Binder design against a bacterial SDR family oxidoreductase

The surface covered by this 92-residue minibinder is a beta strand and its neighbouring helices on a bacterial SDR family NAD(P)-dependent oxidoreductase. All structures are computed, and every effect on binding is a judgement from a prediction model's view of the interface, not a measurement.

Target: MSAFDNKICLITGAGSGIGRAMAVGFAKAGARVVACDVNEESARRTAADIGAAALAVTADIGDEAAVAALVGTAIDAHGRIDVLCNNAGIMDTMALPADITLAEWDRVLRVNLTGTFLVTHAVLPHLLRQGGGAIVNTASEAGIRGGAAGAAYTASKHGVVGLTKSVAWAHAKDGIRCNAILPGPTMTGIADGRWTAAGQRPDSILGKKHEPHERCR

Starting binder: SDEIDTEILLNSNEDGEFFYVKFKATFDENGKVKKLKVSISDDDDEFDLDLDFDDDFDDFDKDFLDIFFAIVFPADGRDKEEVKDYLEELGR

Predicted structure:
Amino acid sequence: MSAFDNKICLITGAGSGIGRAMAVGFAKAGARVVACDVNEESARRTAADIGAAALAVTADIGDEAAVAALVGTAIDAHGRIDVLCNNAGIMDTMALPADITLAEWDRVLRVNLTGTFLVTHAVLPHLLRQGGGAIVNTASEAGIRGGAAGAAYTASKHGVVGLTKSVAWAHAKDGIRCNAILPGPTMTGIADGRWTAAGQRPDSILGKKHEPHERCR
Amino acid sequence: SDEIDTEILLNSNEDGEFFYVKFKATFDENGKVKKLKVSISDDDDEFDLDLDFDDDFDDFDKDFLDIFFAIVFPADGRDKEEVKDYLEELGR
């Protein structure tokens, strides 16, 4: 029997990178996957590669109404959500802290932090009603260190780590686990499709057929 | 480069305490994993493993995802010692 047989997994940022790799991996482990991405084509491609076990949904997780529709679609299709992977995120421009504009700051935090909160907030009532579940948040090395990215991205990912800890503490006795992944720059760059899946090299491509999908973030 | 780093922050108990599992993988010219270094740590301790894999095993690519899922998503959760024991058994 597969480890996730009949489990319902909702993955944001599933069109590429770690999100795509998680979606494929869950399906291989017997799960049904709701593959969400802001890019419709990327989400559909991930779902098509998985087949009947996947459902593609297009949503901007920084938009509360889009998140409600995303979670509603998952519940309408499957009646439950067992695993949430909050993986969607965007990079900052790497501007120095003195030079970051408020617009850049807000853009990054809206997706990386507020969006992660919105999806978690929308899913938690279902996990509570079901008596449990698992949440995995894609943070970053920048979520625990100050020198890995620009300040907006770094703050957003530290916030994701803080949110992870808060949810885990608050809901531990509700059967809900909440963990985080903290990928480094090489893993994130692979996720952009320059070099896919964990074995693939940046910009190098013959080693490439790493469509086995190690990259993802 | 030929190396991938990732860390996982895992909740190990009902108190909301966490530990880290860091993976560092190196790859051969075909993009298959050649070596996997694992560090398991919290505020008090650190434990390191070096896992060396034969290039002839296709199962490693699958096993890497399986290792990831086994550590991150077990139904009952794993504490630091359970993750350590799992990885040591895997590396035999």

Initially, the binder's first strand pairs with target Ala180 and Leu182, while its helix lies against target Phe4, Phe26, Val136 and Ile181. Mutations are always in the binder, and each variant is compared with the parent, the best design so far.

Problem: What do Asp2→Tyr, in a loop, and Phe73→Leu, in the helix, do together?

Solution: Predicted affinity is essentially unchanged, and the parent stays. Position 2 trades a glancing contact with target Arg201 for one with Lys208. Leu73 keeps target Phe4, Phe26 and Val136 but loses Cys85, so a smaller hydrophobic residue seems tolerable here.

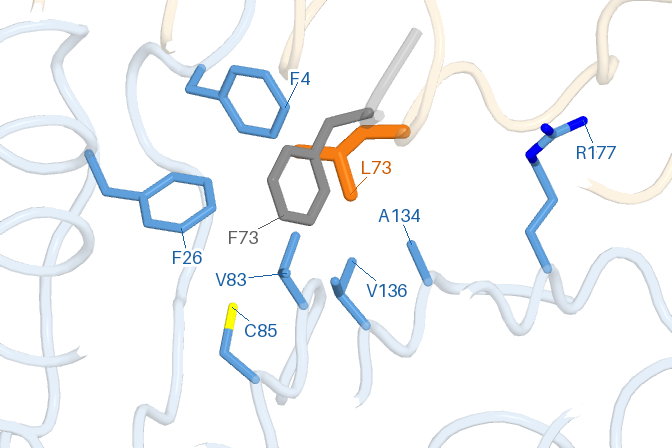
Phe73→Leu near target Phe4, Phe26 and Val136, with the old side chain gray, the new one orange and target residues blue. Each close-up shows one of several predicted models, with close polar atoms joined by dashes; only those that persist from model to model count as bonds in the text.

Problem: How does the first-strand mutation Thr6→Ile fare with the helix mutation Phe69→Trp?

Solution: The variant ties in silico and is set aside. Ile6 meets target Met187, where threonine only skimmed Leu182 to Gly184. The larger Trp69 keeps target Phe26 and exchanges Gly25 for Phe4 and Met22, with no evident net benefit.

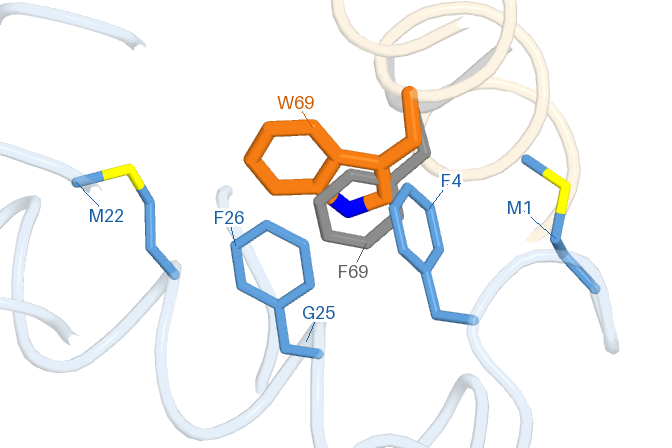
Phe69→Trp beside target Phe4, Met22 and Phe26.

Problem: What follows from Glu7→Ile and Leu10→Ile, both in the first strand?

Solution: The pair is predicted to improve binding and is carried forward. The binder shifts: position 7 leaves target Leu182 for Met187, while position 10 moves from target Asn179 to Val161 and Leu182, adding a backbone hydrogen bond to Ala180. Beta-branched residues favor strands, which may help, but neither mutation can be credited separately.

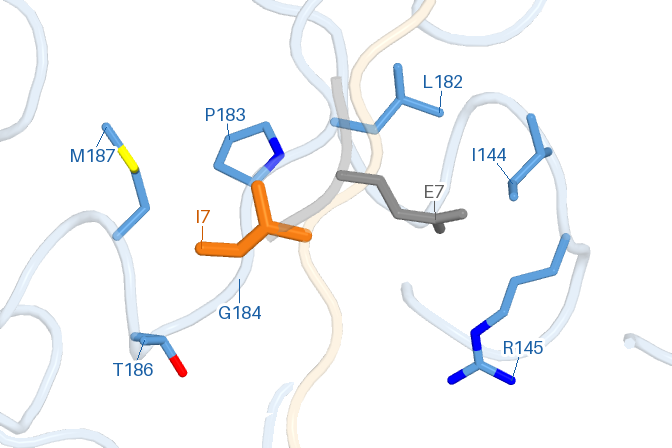
Glu7→Ile near target Leu182 and Met187.

Problem: Does Asn11→Gln, in the same strand, make a difference?

Solution: Predicted binding holds level, so Asn11 stays. Both amides rest against target Asn179, and the extra length finds no new partner.

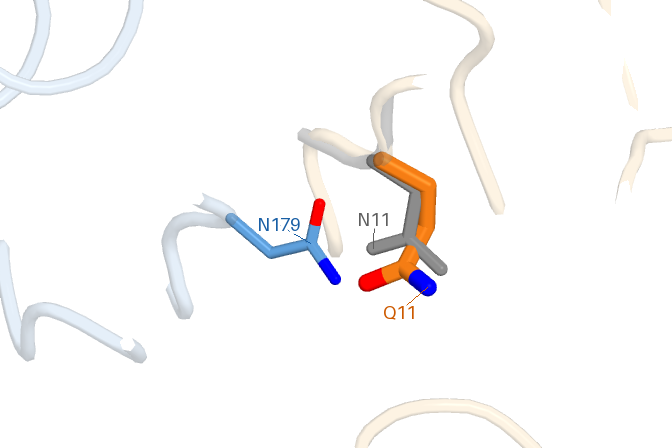
Asn11→Gln beside target Asn179.

Problem: What does the first-strand mutation Thr6→Val do?

Solution: Predicted affinity rises, and this becomes the parent. Threonine only grazed the target, whereas valine, with a methyl replacing the hydroxyl, settles against target Ile181. The strand realigns, with binder residues 5, 7 and 9 making backbone hydrogen bonds to target Gly184, Leu182 and Ala180. This pairing plausibly outweighs the contacts given up by binder residues 8 to 10.

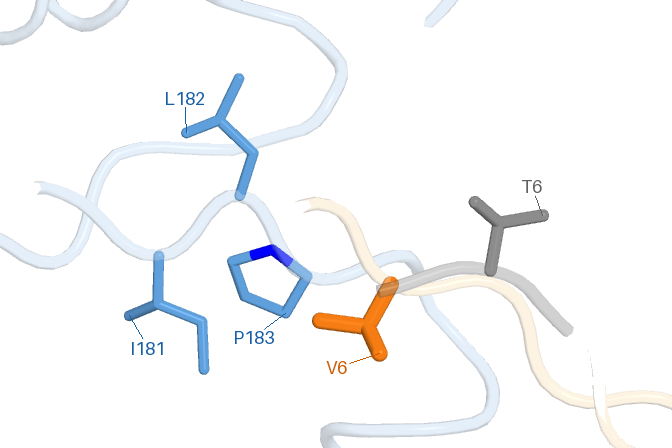
Thr6→Val near target Ile181 to Pro183, with the old binder laid onto the new pose.

Problem: How do Glu3→Tyr and Ile7→Val in the first strand combine with Phe68→Tyr in the helix?

Solution: There is no clear change in silico, and none is kept. Tyr3 loses a faint contact with target Thr186. Val7 retains the backbone bond to target Leu182 and also packs against it, while Tyr68 adds target Val136 to Ile181. Extra contacts evidently need not bring a gain.

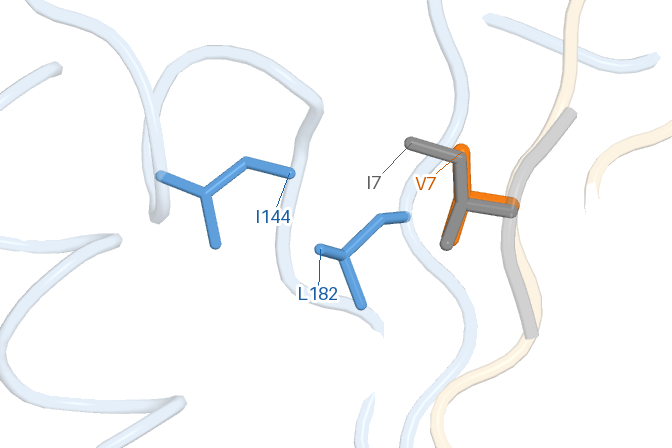
Ile7→Val near target Ile144 and Leu182.

Problem: What is the effect of Leu9→Lys in the first strand?

Solution: It is predicted to impair binding severely and is rejected. The backbone bond to target Ala180 survives, but leucine's packing there disappears and the new positive charge sits near target Lys165. Repulsion and lost hydrophobic contact are likely causes.

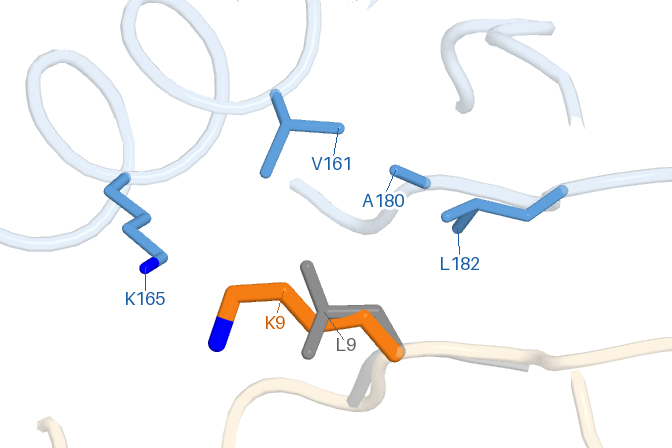
Leu9→Lys near target Lys165 and Ala180.

Problem: What happens with Phe68→Met and Val72→Ala, both in the helix?

Solution: The variant outperforms the parent in silico and replaces it. Phe68 touched target Ile181, and flexible Met68 also reaches Ile18 and Met22. Val72 made only marginal contacts, whereas the backbone of Ala72 hydrogen-bonds to target Asn179. Binder Pro74 and Ala75 now meet target Phe4 and Gly133, respectively. Together, the slimmer side chains may let the helix seat better.

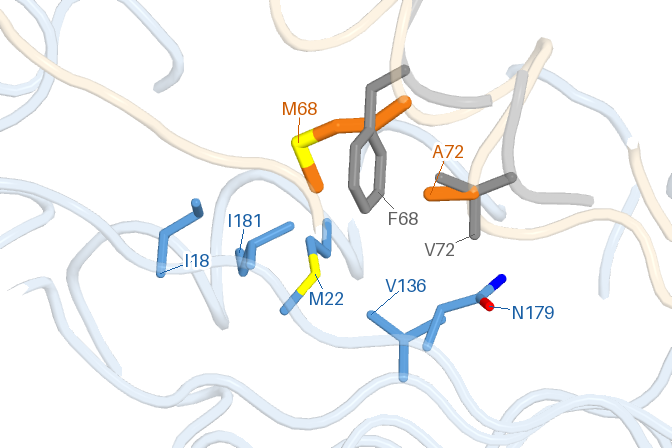
Phe68→Met and Val72→Ala among target Ile18, Met22, Asn179 and Ile181.

Problem: How do the loop mutations Gly31→Leu and Asp76→Leu fare?

Solution: Predicted affinity falls sharply, so both are dropped. Neither original residue had a lasting target contact. Leu31 now finds target Trp195, and Leu76 finds target Phe4, Ala134 and Val136, but the binder moves and loses backbone bonds to target Gly184, Leu182 and Ala180. The new packing apparently costs the strand its pairing.

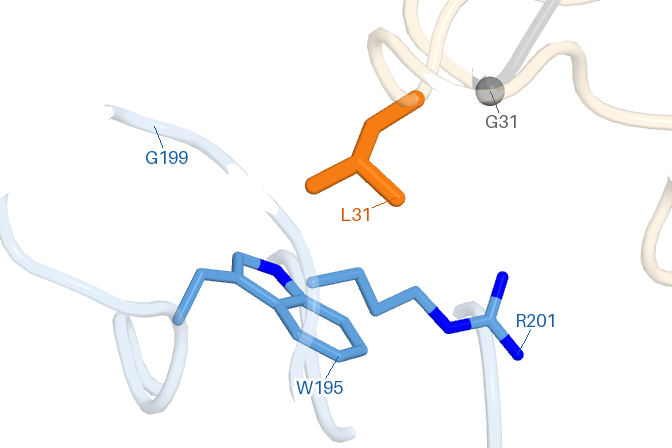
Gly31→Leu near target Trp195.

Problem: What comes of Leu9→Val in the first strand, with Pro74→Ala and Ala75→Ser just past the helix?

Solution: The set is predicted to weaken binding greatly and is discarded. Val9 keeps its backbone bond but packs against target Leu182 instead of Ala180. Positions 74 and 75 let go of target Phe4 and Gly133 and merely brush Arg177. Either region could be responsible.

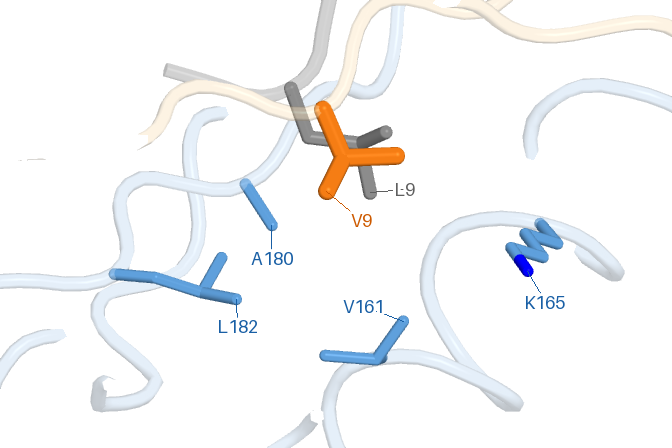
Leu9→Val near target Ala180 and Leu182.

Problem: What does Ile71→Leu in the helix do alone?

Solution: Predicted affinity hardly moves, and the parent stands. Both isomers sit at the fringe of the interface, scarcely reaching target Asn179.

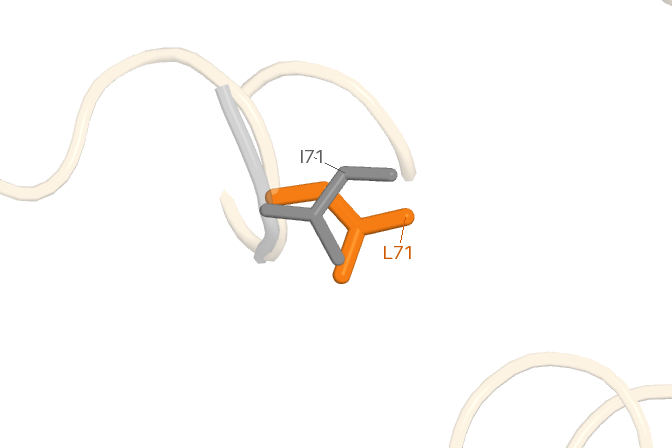
Ile71→Leu, with no target residue close enough to draw.

Problem: What if Ile71→Leu accompanies Ile4→Leu in the first strand?

Solution: This variant underperforms in silico and is not kept. Leu4 adds target Thr186 and Ile190 to isoleucine's contact with Met187, but binder Pro74 loses target Phe4. Leu71 remains peripheral and was neutral alone, which points to position 4, perhaps because leucine suits a strand less well.

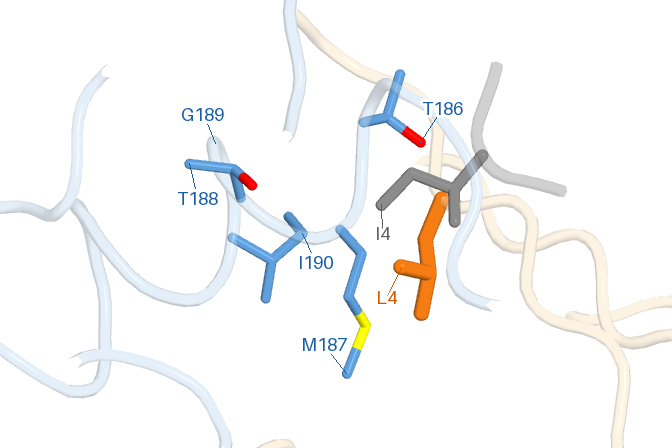
Ile4→Leu near target Thr186, Met187 and Ile190.

Problem: How do Glu3→Gln and Ile10→Val in the first strand fare with Asp61→Ser in the helix?

Solution: They are predicted to impair binding and are left behind. Gln3 loses the hydrogen bond to target Thr186, and position 10 stays marginal. Ser61 leaves target Ile190 to hydrogen-bond with Ile205 and Leu206. Meanwhile binder residues 73 to 75 lose target Met22, Phe4 and Gly133, which may outweigh those new bonds.

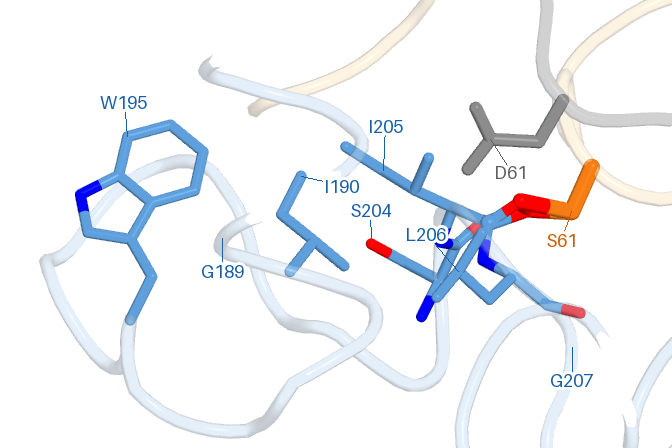
Asp61→Ser near target Ile190, Ile205 and Leu206.

Problem: What results from Asp5→Asn in the first strand, Asn13→Val in the following loop and Ile71→Leu in the helix?

Solution: The combination is predicted to strengthen binding and becomes the parent. Asn5 removes a negative charge near target Glu141, keeps the backbone bond to Gly184 and adds one to Gln200. Val13 packs against target Arg177, which asparagine only grazed. Leu71 is still peripheral, so charge relief, the new packing or both probably explain the gain.

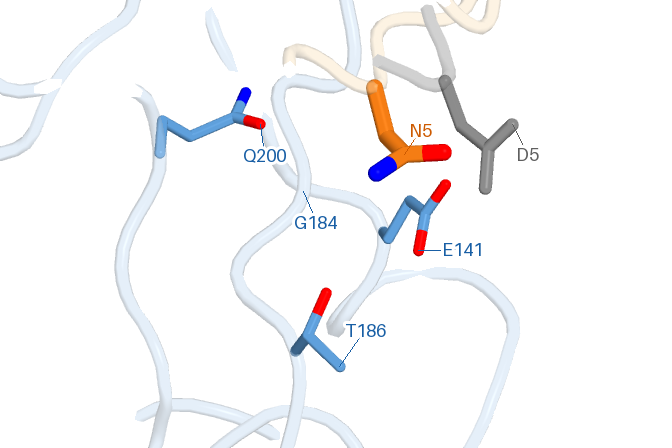
Asp5→Asn near target Glu141, Gly184 and Gln200.

Problem: What do the loop mutations Asp2→Ile and Asp76→Leu do?

Solution: Predicted affinity drops steeply, and the parent is retained. Ile2 forfeits the salt bridge with target Arg201. Leu76 reaches target Ala134 and Val136, where aspartate had no stable partner, but the binder shifts and its strand loses target Gln200, Leu206 and Ile181. Leu76 is again suspect, though it is never tested alone.

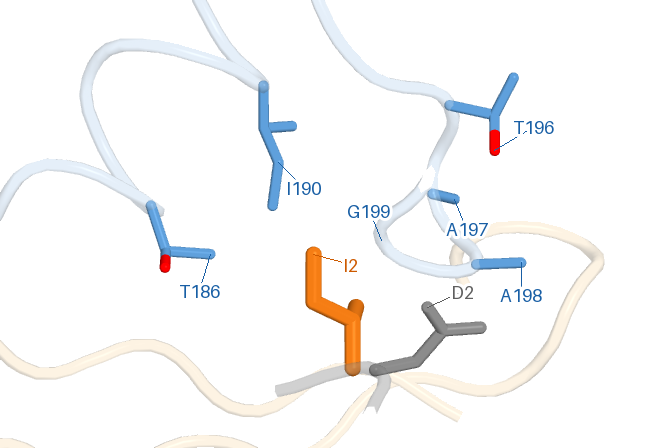
Asp2→Ile near target Thr186, with the old binder laid onto the new pose.

Problem: What is the effect of Pro74→Thr, just past the helix?

Solution: The variant badly underperforms in silico and is rejected. Threonine still touches target Phe4, so local contacts do not explain the result. The distant first strand loses target Gln200, Leu206 and Ile181, suggesting that proline's rigidity helps hold the overall pose.

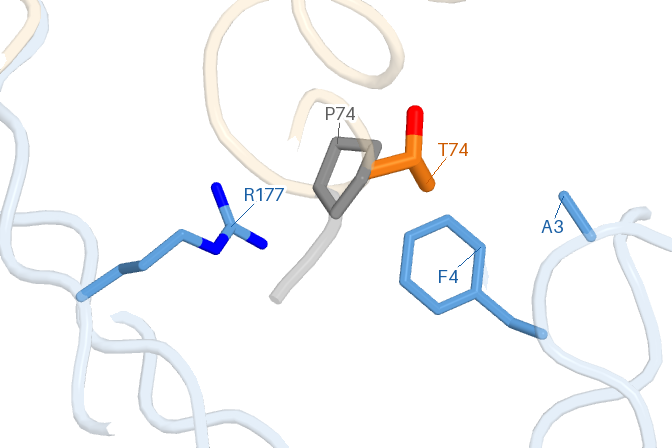
Pro74→Thr beside target Phe4.

The best design carries Asp5→Asn, Thr6→Val, Glu7→Ile, Leu10→Ile, Asn13→Val, Phe68→Met, Val72→Ala and the apparently neutral Ile71→Leu. It is predicted to bind far better than the start, with a confidently modelled interface.

Final binder: SDEINVIILINSVEDGEFFYVKFKATFDENGKVKKLKVSISDDDDEFDLDLDFDDDFDDFDKDFLDIMFALAFPADGRDKEEVKDYLEELGR

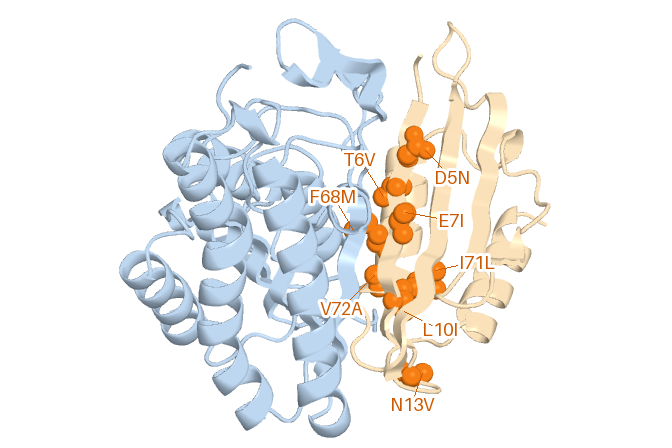
The final complex, with the target pale blue, the binder pale orange and side chains that differ from the start as orange spheres.

The predictions favor a binder strand whose residues 5, 7 and 9 pair with target Gly184, Leu182 and Ala180. That strand does best with Ile4, neutral Asn5, beta-branched hydrophobics at 6 and 7, and Leu9, flanked by Asp2 for target Arg201 and Val13 for target Arg177. In the helix, they favor flexible Met68 with small Ala72, and large hydrophobics at 69 and 73 against target Phe4 and Phe26, followed by rigid Pro74. They disfavor like charges near target Lys165 and probably Glu141, replacing binder Pro74, and hydrophobic loop additions, such as Leu76, when these come with a displaced strand.